# Designing a minibinder against bacterial ribosomal protein uS17

The target is the bacterial small ribosomal subunit protein uS17.

Target sequence: MERTNNRKVLTGRVVSDKMDKTIVVTVETKVKHKLYGKRVNYSKKYKTHDENNTAKIGDVVRIQETRPLSKDKRFRLVEVVEKAVII

Starting minibinder: DKKLLKLLKKFSKKDRRIFYLIYDEFKKLPKLSDREIFIIIYNSMLEAQKFKGKEYREKFLNLLKNYADANYDEKTKKKLMKKIEKIINQ

Co-folded model of the target and the binder:
């Protein structure tokens, strides 16, 4: 079965990597007010499984919805899209 | 240290001053290392510079707020973000 229409793929930024095999990713939702250039942005946090601790704070990552991996982890890391500045 | 200072040269003198002021505010708080603080501010400023004027300031604030929200409790986040907003909007 190749149907995966219930598996969201999102792009966001890693805002915490302090937990083993787990990152917190923030995904920004655009809400645009047409009048006077006013913009309202909403961000949602996703606790994401990172099996190999690949992603670090500041990285832009792609994450995918998966079956529950734990009580509050429903996403896994797919790839690091853009690495933060390397120090 | 030298690599870090070189990275900041791409920002204007005003933005470098803003960077250091915000860095000092984060440094007063526990949890994040000096390098993590540099990373979050640097990459937030770099991303926000894709916008101009008020949009730049709003984007920069929003990005920093997301990091603060993930790493600090609500009281600490509100106090920190109030100070950061004053720094950015001066």
């Amino acid at each position: 079965m190749e149907r995966t229409n219930n598996r969201k793929v999102l792009t966001g930024r890693v805002v915490s990597d302090k937990m083993d095999k787990t990152i917190v990713v923030t995904v920004e939702t655009k809400v645009k007010h047409k009048l006077y250039g006013k913009r309202v942005n909403y961000s949602k946090k996703y606790k994401t499984h990172d099996e190999n601790n690949t992603a670090k704070i500041g990285d832009v990552v792609r994450i995918q919805e998966t079956r529950p991996l734990s009580k509050d982890k429903r996403f896994r890391l797919v790839e690091v899209v853009e690495k933060a500045v390397i120090i | 240290d030298k690599k870090l200072l070189k990275l900041l040269k791409k920002f204007s003198k005003k933005d470098r001053r803003i960077f250091y002021l915000i860095y000092d505010e984060f440094k007063k708080l526990p949890k994040l290392s000096d390098r993590e603080i540099f990373i979050i501010i640097y990459n937030s400023m770099l991303e926000a510079q894709k916008f101009k004027g008020k949009e730049y300031r709003e984007k920069f604030l929003n990005l920093l707020k997301n990091y603060a929200d993930a790493n600090y409790d609500e009281k600490t986040k509100k106090k920190l973000m109030k100070k950061i907003e004053k720094i950015i909007n001066q």

Every structure and binding outcome discussed here is a computational prediction, not a measurement.

## Helix 1 and the target's tail

The first trial mutates the binder's lysine 3 to glutamine. Lys3 has no lasting hold on the target. Does this enhance binding? No, predicted binding is unaltered. Gln3 finds no partner either, which probably explains the indifference, and the starting design remains our reference for comparison.

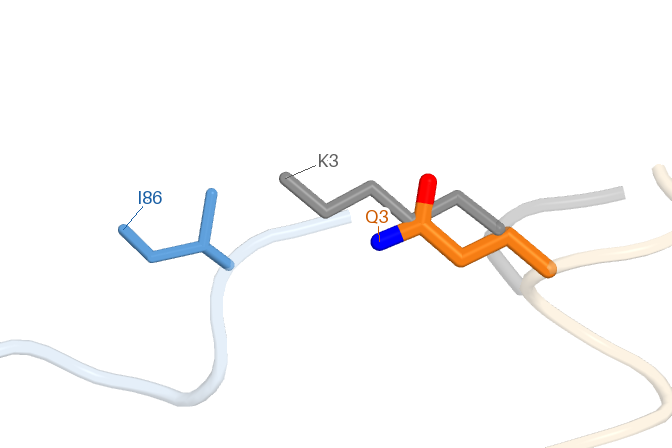
Lysine 3 to glutamine near the target's Ile86, with the old side chain gray, the new one orange and the target blue. These views use one predicted model apiece and draw its polar contacts as dashes; the text counts only contacts that most of the models share.

Binder Leu4 rests against Ile87, the target's last residue. What does leucine 4 to phenylalanine do for predicted binding? Nothing. The ring also meets Ile87, while the binder's Ile39 loses touch with it. Extra bulk seems to add little, so Leu4 stays.

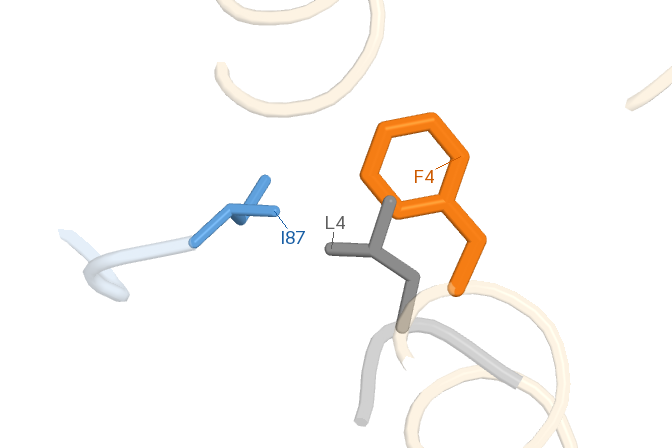
Leucine 4 to phenylalanine beside the target's Ile87.

## Helix 4 and the target's strands

Ala68, in the binder's helix 4, makes no consistent target contact. Is alanine 68 to isoleucine an upgrade over the reference? Yes, it is a predicted upgrade, and it becomes the new reference.

Ile68 does not engage the target either, but other contacts shift. Binder Asn71 gains a hydrogen bond to target Ser16, and binder Glu36 reaches target Ile57. Binder Asn43 gives up its contact with Ala84 and trades a hydrogen bond to the target's Val85 backbone for one to Gly58. The larger side chain may act indirectly, by adjusting how the helices sit.

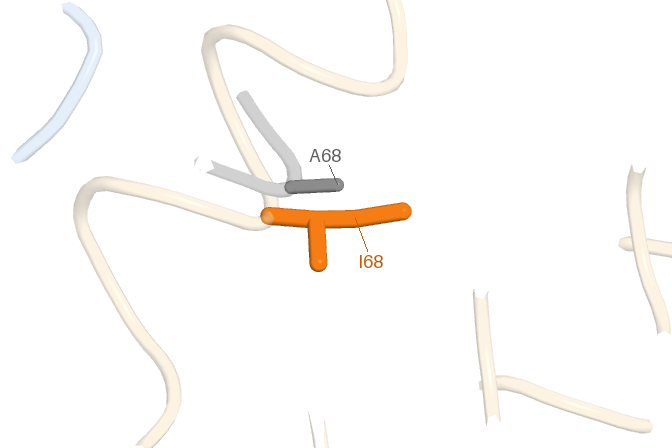
Alanine 68 to isoleucine, with no target residue close enough to draw.

Binder Asn66 lies against target Thr26 and hydrogen bonds to Ser43. Does asparagine 66 to aspartate affect binding? In the prediction, it doesn't appear to. Asp66 keeps both interactions and adds a salt bridge to target Lys45. That bridge may only repay the cost of pulling water away from the charges. We keep Asn66.

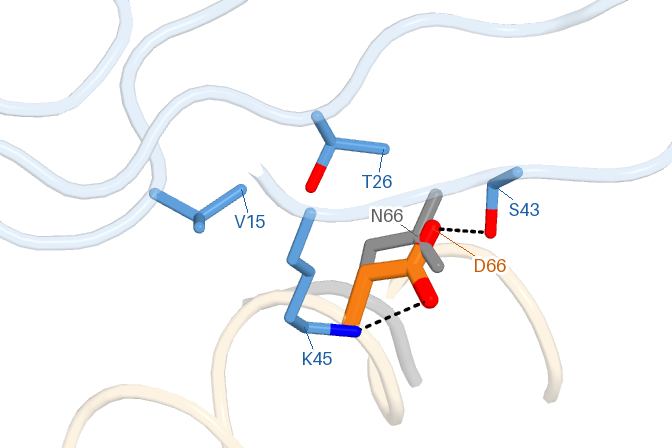
Asparagine 66 to aspartate among the target's Val15, Thr26, Ser43 and Lys45.

Now take the same residue, with the same partners, and mutate asparagine 66 to leucine. Does that enhance binding? No, it reduces predicted binding, and the reference stands. Leu66 touches Thr26 and Ser43 but cannot hydrogen bond to the serine. Asparagine and aspartate both can, which suggests that this spot needs a polar partner.

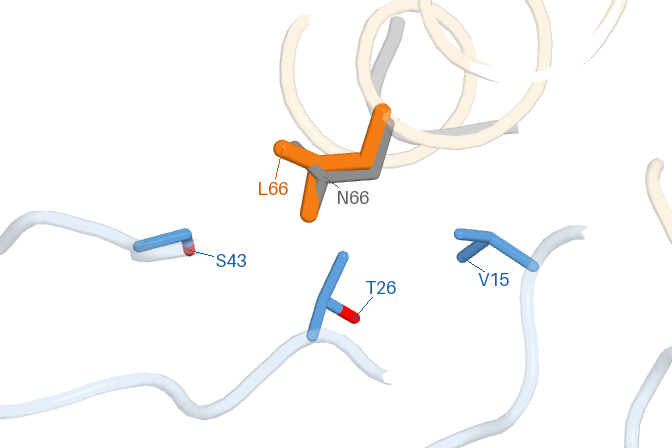
Asparagine 66 to leucine, with the target's Val15, Thr26 and Ser43.

## Helices 3 and 1, from the Lys18 loop to the tail

Binder Glu36 forms a salt bridge with target Lys18 and touches Ile57, but also sits near the like-charged Asp17. How would you sum up glutamate 36 to methionine? A steep decline in predicted binding, so Glu36 stays.

Met36 keeps only the Ile57 contact. The binder's Lys31 now lies near Lys18, positive against positive, and the hydrogen bonds to the target's Gly58 and Ser16 disappear. Removing the negative charge beside Lys18 seems to cost far more than escaping Asp17 saves.

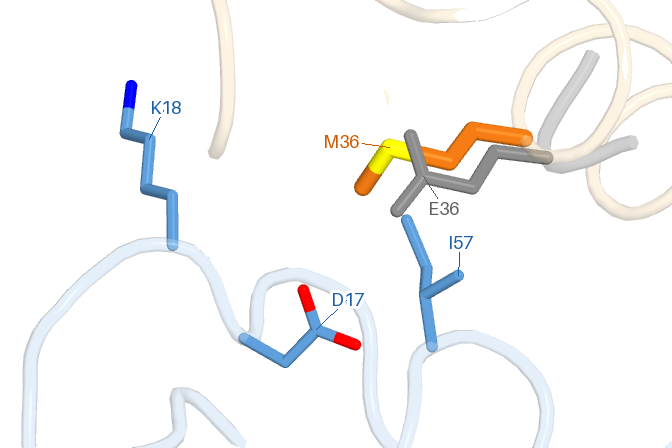
Glutamate 36 to methionine near the target's Asp17, Lys18 and Ile57.

Further along helix 3, binder Phe38 leans on target Ile87. Is phenylalanine 38 to leucine an upgrade? Yes, the prediction favors it, and it joins Ile68 in the reference.

Leu38 still meets Ile87, and now the binder's Tyr42 does too. Binder Asn43 returns from Gly58 to Ala84 and the Val85 backbone, while the Arg35 contact with Ile87 and the Glu36 contact with Ile57 lapse. A smaller hydrophobic side chain may let the target's tail settle more closely along the helix.

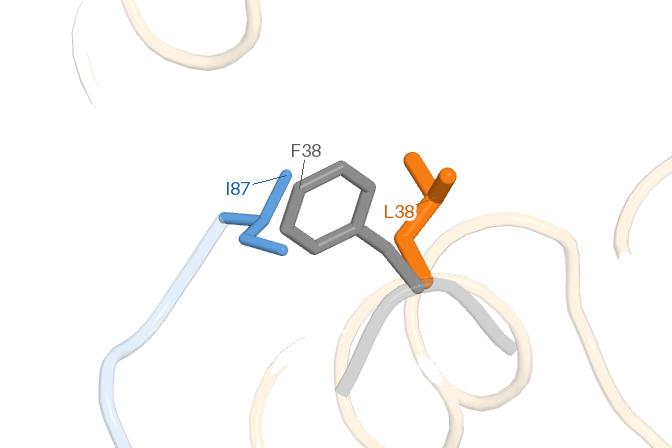
Phenylalanine 38 to leucine beside the target's Ile87.

In this reference, binder Lys3 hydrogen bonds to the backbone of target Ile86. Does lysine 3 to glutamine affect binding now? It doesn't appear to, as modelled. Gln3 also bonds to that backbone, so the positive charge looks unnecessary. The mutation is not kept.

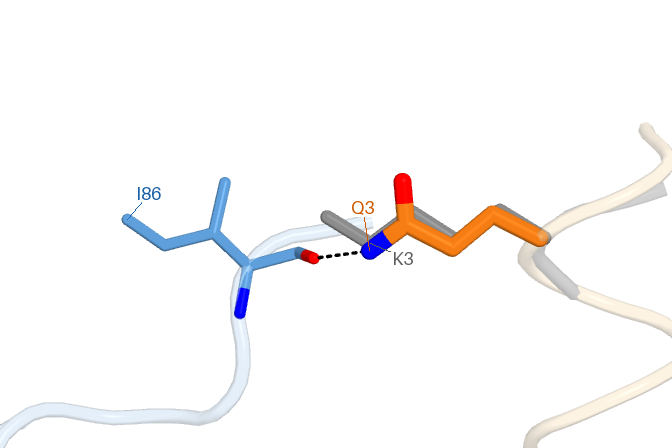
Lysine 3 to glutamine next to the target's Ile86.

## Charge pairs across the interface

Binder Glu58, in helix 4, forms a salt bridge with target Arg39. Does glutamate 58 to lysine enhance binding? No, computed binding is unaltered, and Glu58 stays. Lys58 has no regular partner on the target. Since even reversing the charge is tolerated, the bridge probably contributes little.

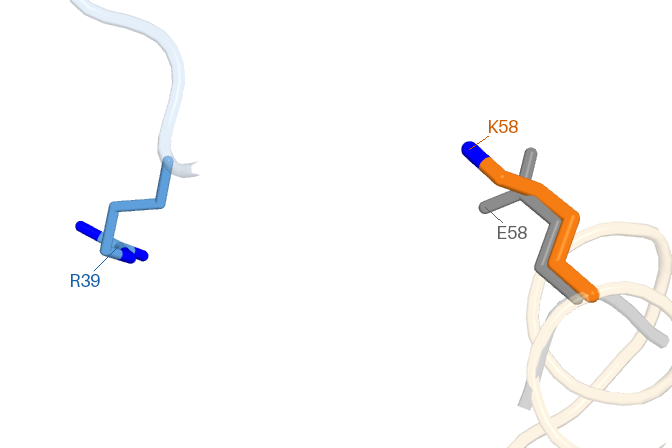
Glutamate 58 to lysine, with the target's Arg39.

We return to binder Glu36, paired with target Lys18 and close to Asp17. What is the consequence of glutamate 36 to aspartate? None, by prediction, and the reference is unchanged.

The shorter Asp36 loses the salt bridge and remains near Asp17, so the broken bridge alone is unlikely to explain the methionine result. Although the reference has changed between those trials, both fit the idea that a negative charge here matters more than an exact pairing.

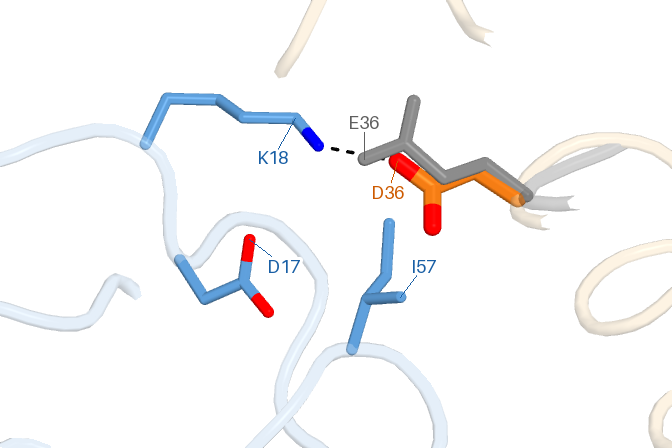
Glutamate 36 to aspartate, with the target's Asp17, Lys18 and Ile57.

Binder Lys59 makes a salt bridge with target Glu28. Is lysine 59 to glycine an upgrade? No, it is a predicted sideways move, and we keep Lys59. Glycine loses the bridge, and the tail's contacts rearrange: Ile87 parts from the binder's Leu4, Arg35 and Tyr42, while Ile86 meets Lys3 and Ala84 meets Ile39. This bridge, too, seems dispensable.

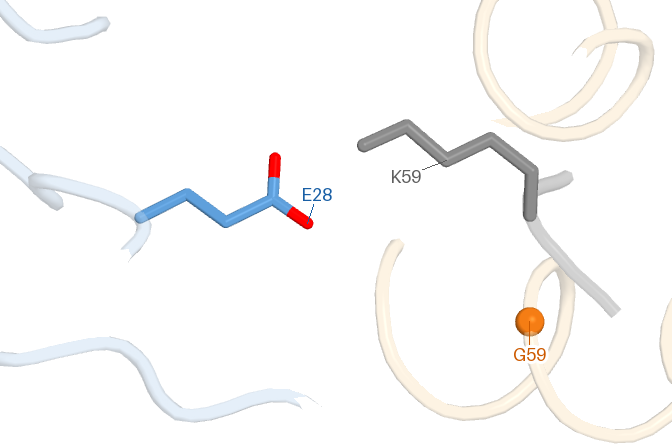
Lysine 59 to glycine, with the target's Glu28.

## Around the tail, Arg13 and Lys45

Binder Leu7, in helix 1, sits against target Val85. Does leucine 7 to methionine affect binding? The prediction suggests not. Met7 touches Ile87 instead, and binder Lys3 loses its bond to Ile86. One hydrophobic contact with the tail apparently substitutes for another. Leu7 stays.

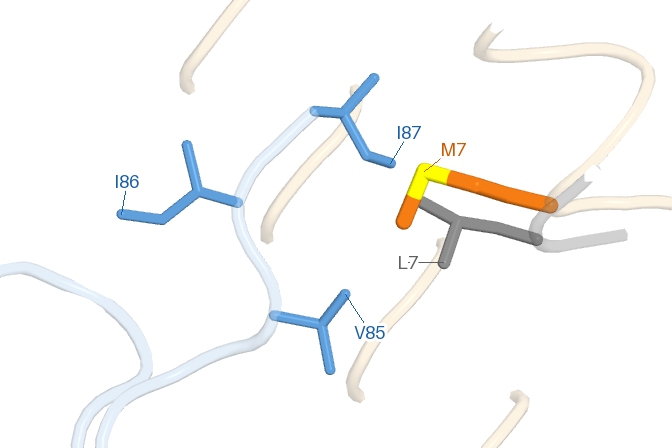
Leucine 7 to methionine beside the target's Val85, Ile86 and Ile87.

Binder Asn43, in helix 3, touches target Ala84 and Val85 and hydrogen bonds to the Val85 backbone. Does asparagine 43 to histidine enhance binding? Yes, it enhances predicted binding, and His43 enters the reference.

Histidine preserves those interactions and also reaches target Arg13. Binder Glu36 regains Ile57 and Asn71 regains Ser16, while Lys3, Tyr42 and Tyr67 let go of the target's Ile86, Ile87 and Arg13, respectively. The likely advantage is a ring that still hydrogen bonds while spanning the space between the tail and a neighboring strand.

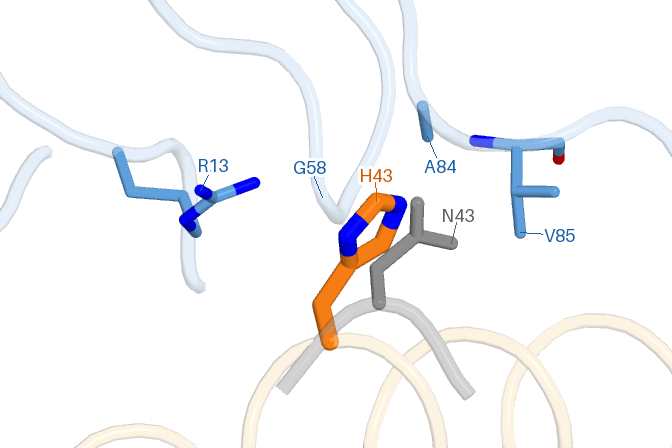
Asparagine 43 to histidine among the target's Arg13, Gly58, Ala84 and Val85.

In helix 4, binder Asp69 forms a salt bridge with target Lys45. What verdict describes the predicted effect of aspartate 69 to glycine? Neutral. Gly69 only grazes Lys45, so the bridge is gone at no evident cost. As with Asp66, pairing with this lysine seems to be worth little. The reference keeps Asp69.

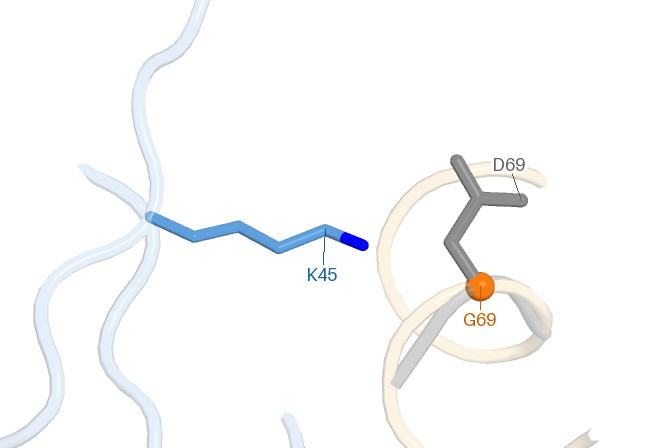
Aspartate 69 to glycine near the target's Lys45.

Binder Ile39 only brushes the target's Ile57, Gly58, Ala84, Val85 and Ile87. Is isoleucine 39 to valine an upgrade? No, the computed result is level, and Ile39 stays. Valine skims the same residues, so the missing methyl group was probably doing little.

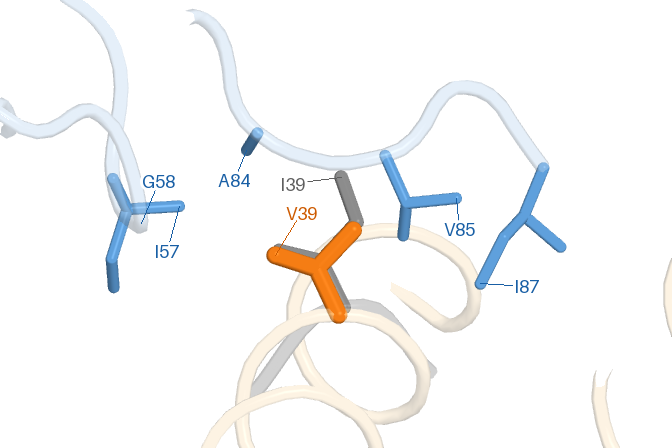
Isoleucine 39 to valine, with the target's Ile57, Gly58, Ala84, Val85 and Ile87.

Binder Leu7 now contacts both Val85 and Ile87 of the target. Does leucine 7 to glutamine affect binding? It seems to: predicted binding weakens, so Leu7 is retained.

Gln7 touches Ile86 instead. Binder Arg35 loses its hydrogen bond to the Ile87 backbone, Tyr42 leaves Val85, and His43 leaves Arg13. Since methionine is tolerated here, the likely problem is a polar amide facing the hydrophobic tail.

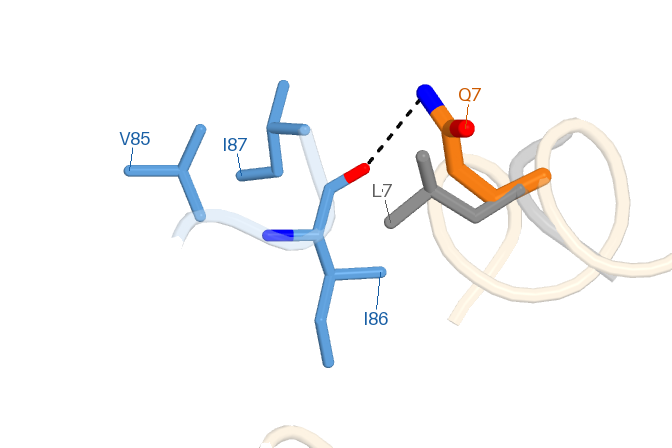
Leucine 7 to glutamine beside the target's Val85, Ile86 and Ile87.

## What uS17 wants from a binder

The best design carries alanine 68 to isoleucine, phenylalanine 38 to leucine and asparagine 43 to histidine. It is predicted to bind far better than the starting design, with a confidently modelled interface.

Final minibinder: DKKLLKLLKKFSKKDRRIFYLIYDEFKKLPKLSDREILIIIYHSMLEAQKFKGKEYREKFLNLLKNYIDANYDEKTKKKLMKKIEKIINQ

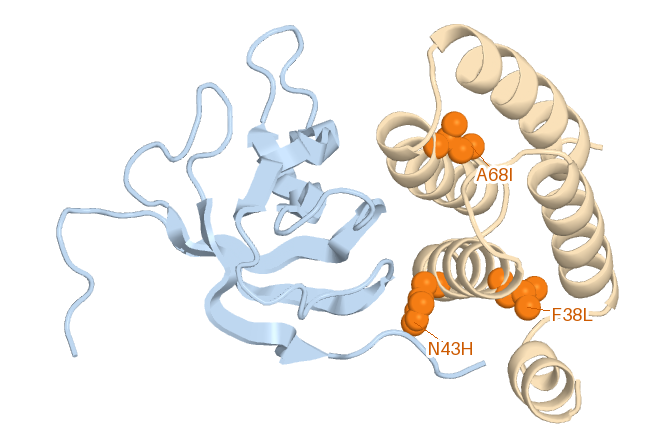
The final complex, with the target pale blue, the binder pale orange and the side chains that differ from the start as orange spheres.

The predictions favor a hydrophobic cradle for the target's Val85 and Ile87, built from the binder's Leu7, Leu38 and Tyr42, with leucine preferred to phenylalanine at 38. Binder Arg35 and His43 hydrogen bond to the tail's backbone, and His43 also reaches across to Arg13. Behind the interface, isoleucine is preferred to alanine at 68.

On the target's Val15 and Ile57 patch, the model places the binder's Ile40, Tyr67 and Ala70, with Asn71 bonding to Val15 and Ser16 and Glu47 pairing with Arg13. None of these binder positions is tested by mutation.

The predictions also favor an acidic residue at binder position 36, near Lys18, and a hydrogen bonding partner for Ser43 at 66, whereas the salt bridges from 58, 59 and 69 each appear optional. What they advise against is chemistry that mismatches the surface: polar glutamine at 7, hydrophobic leucine at 66 and, above all, uncharged methionine at 36.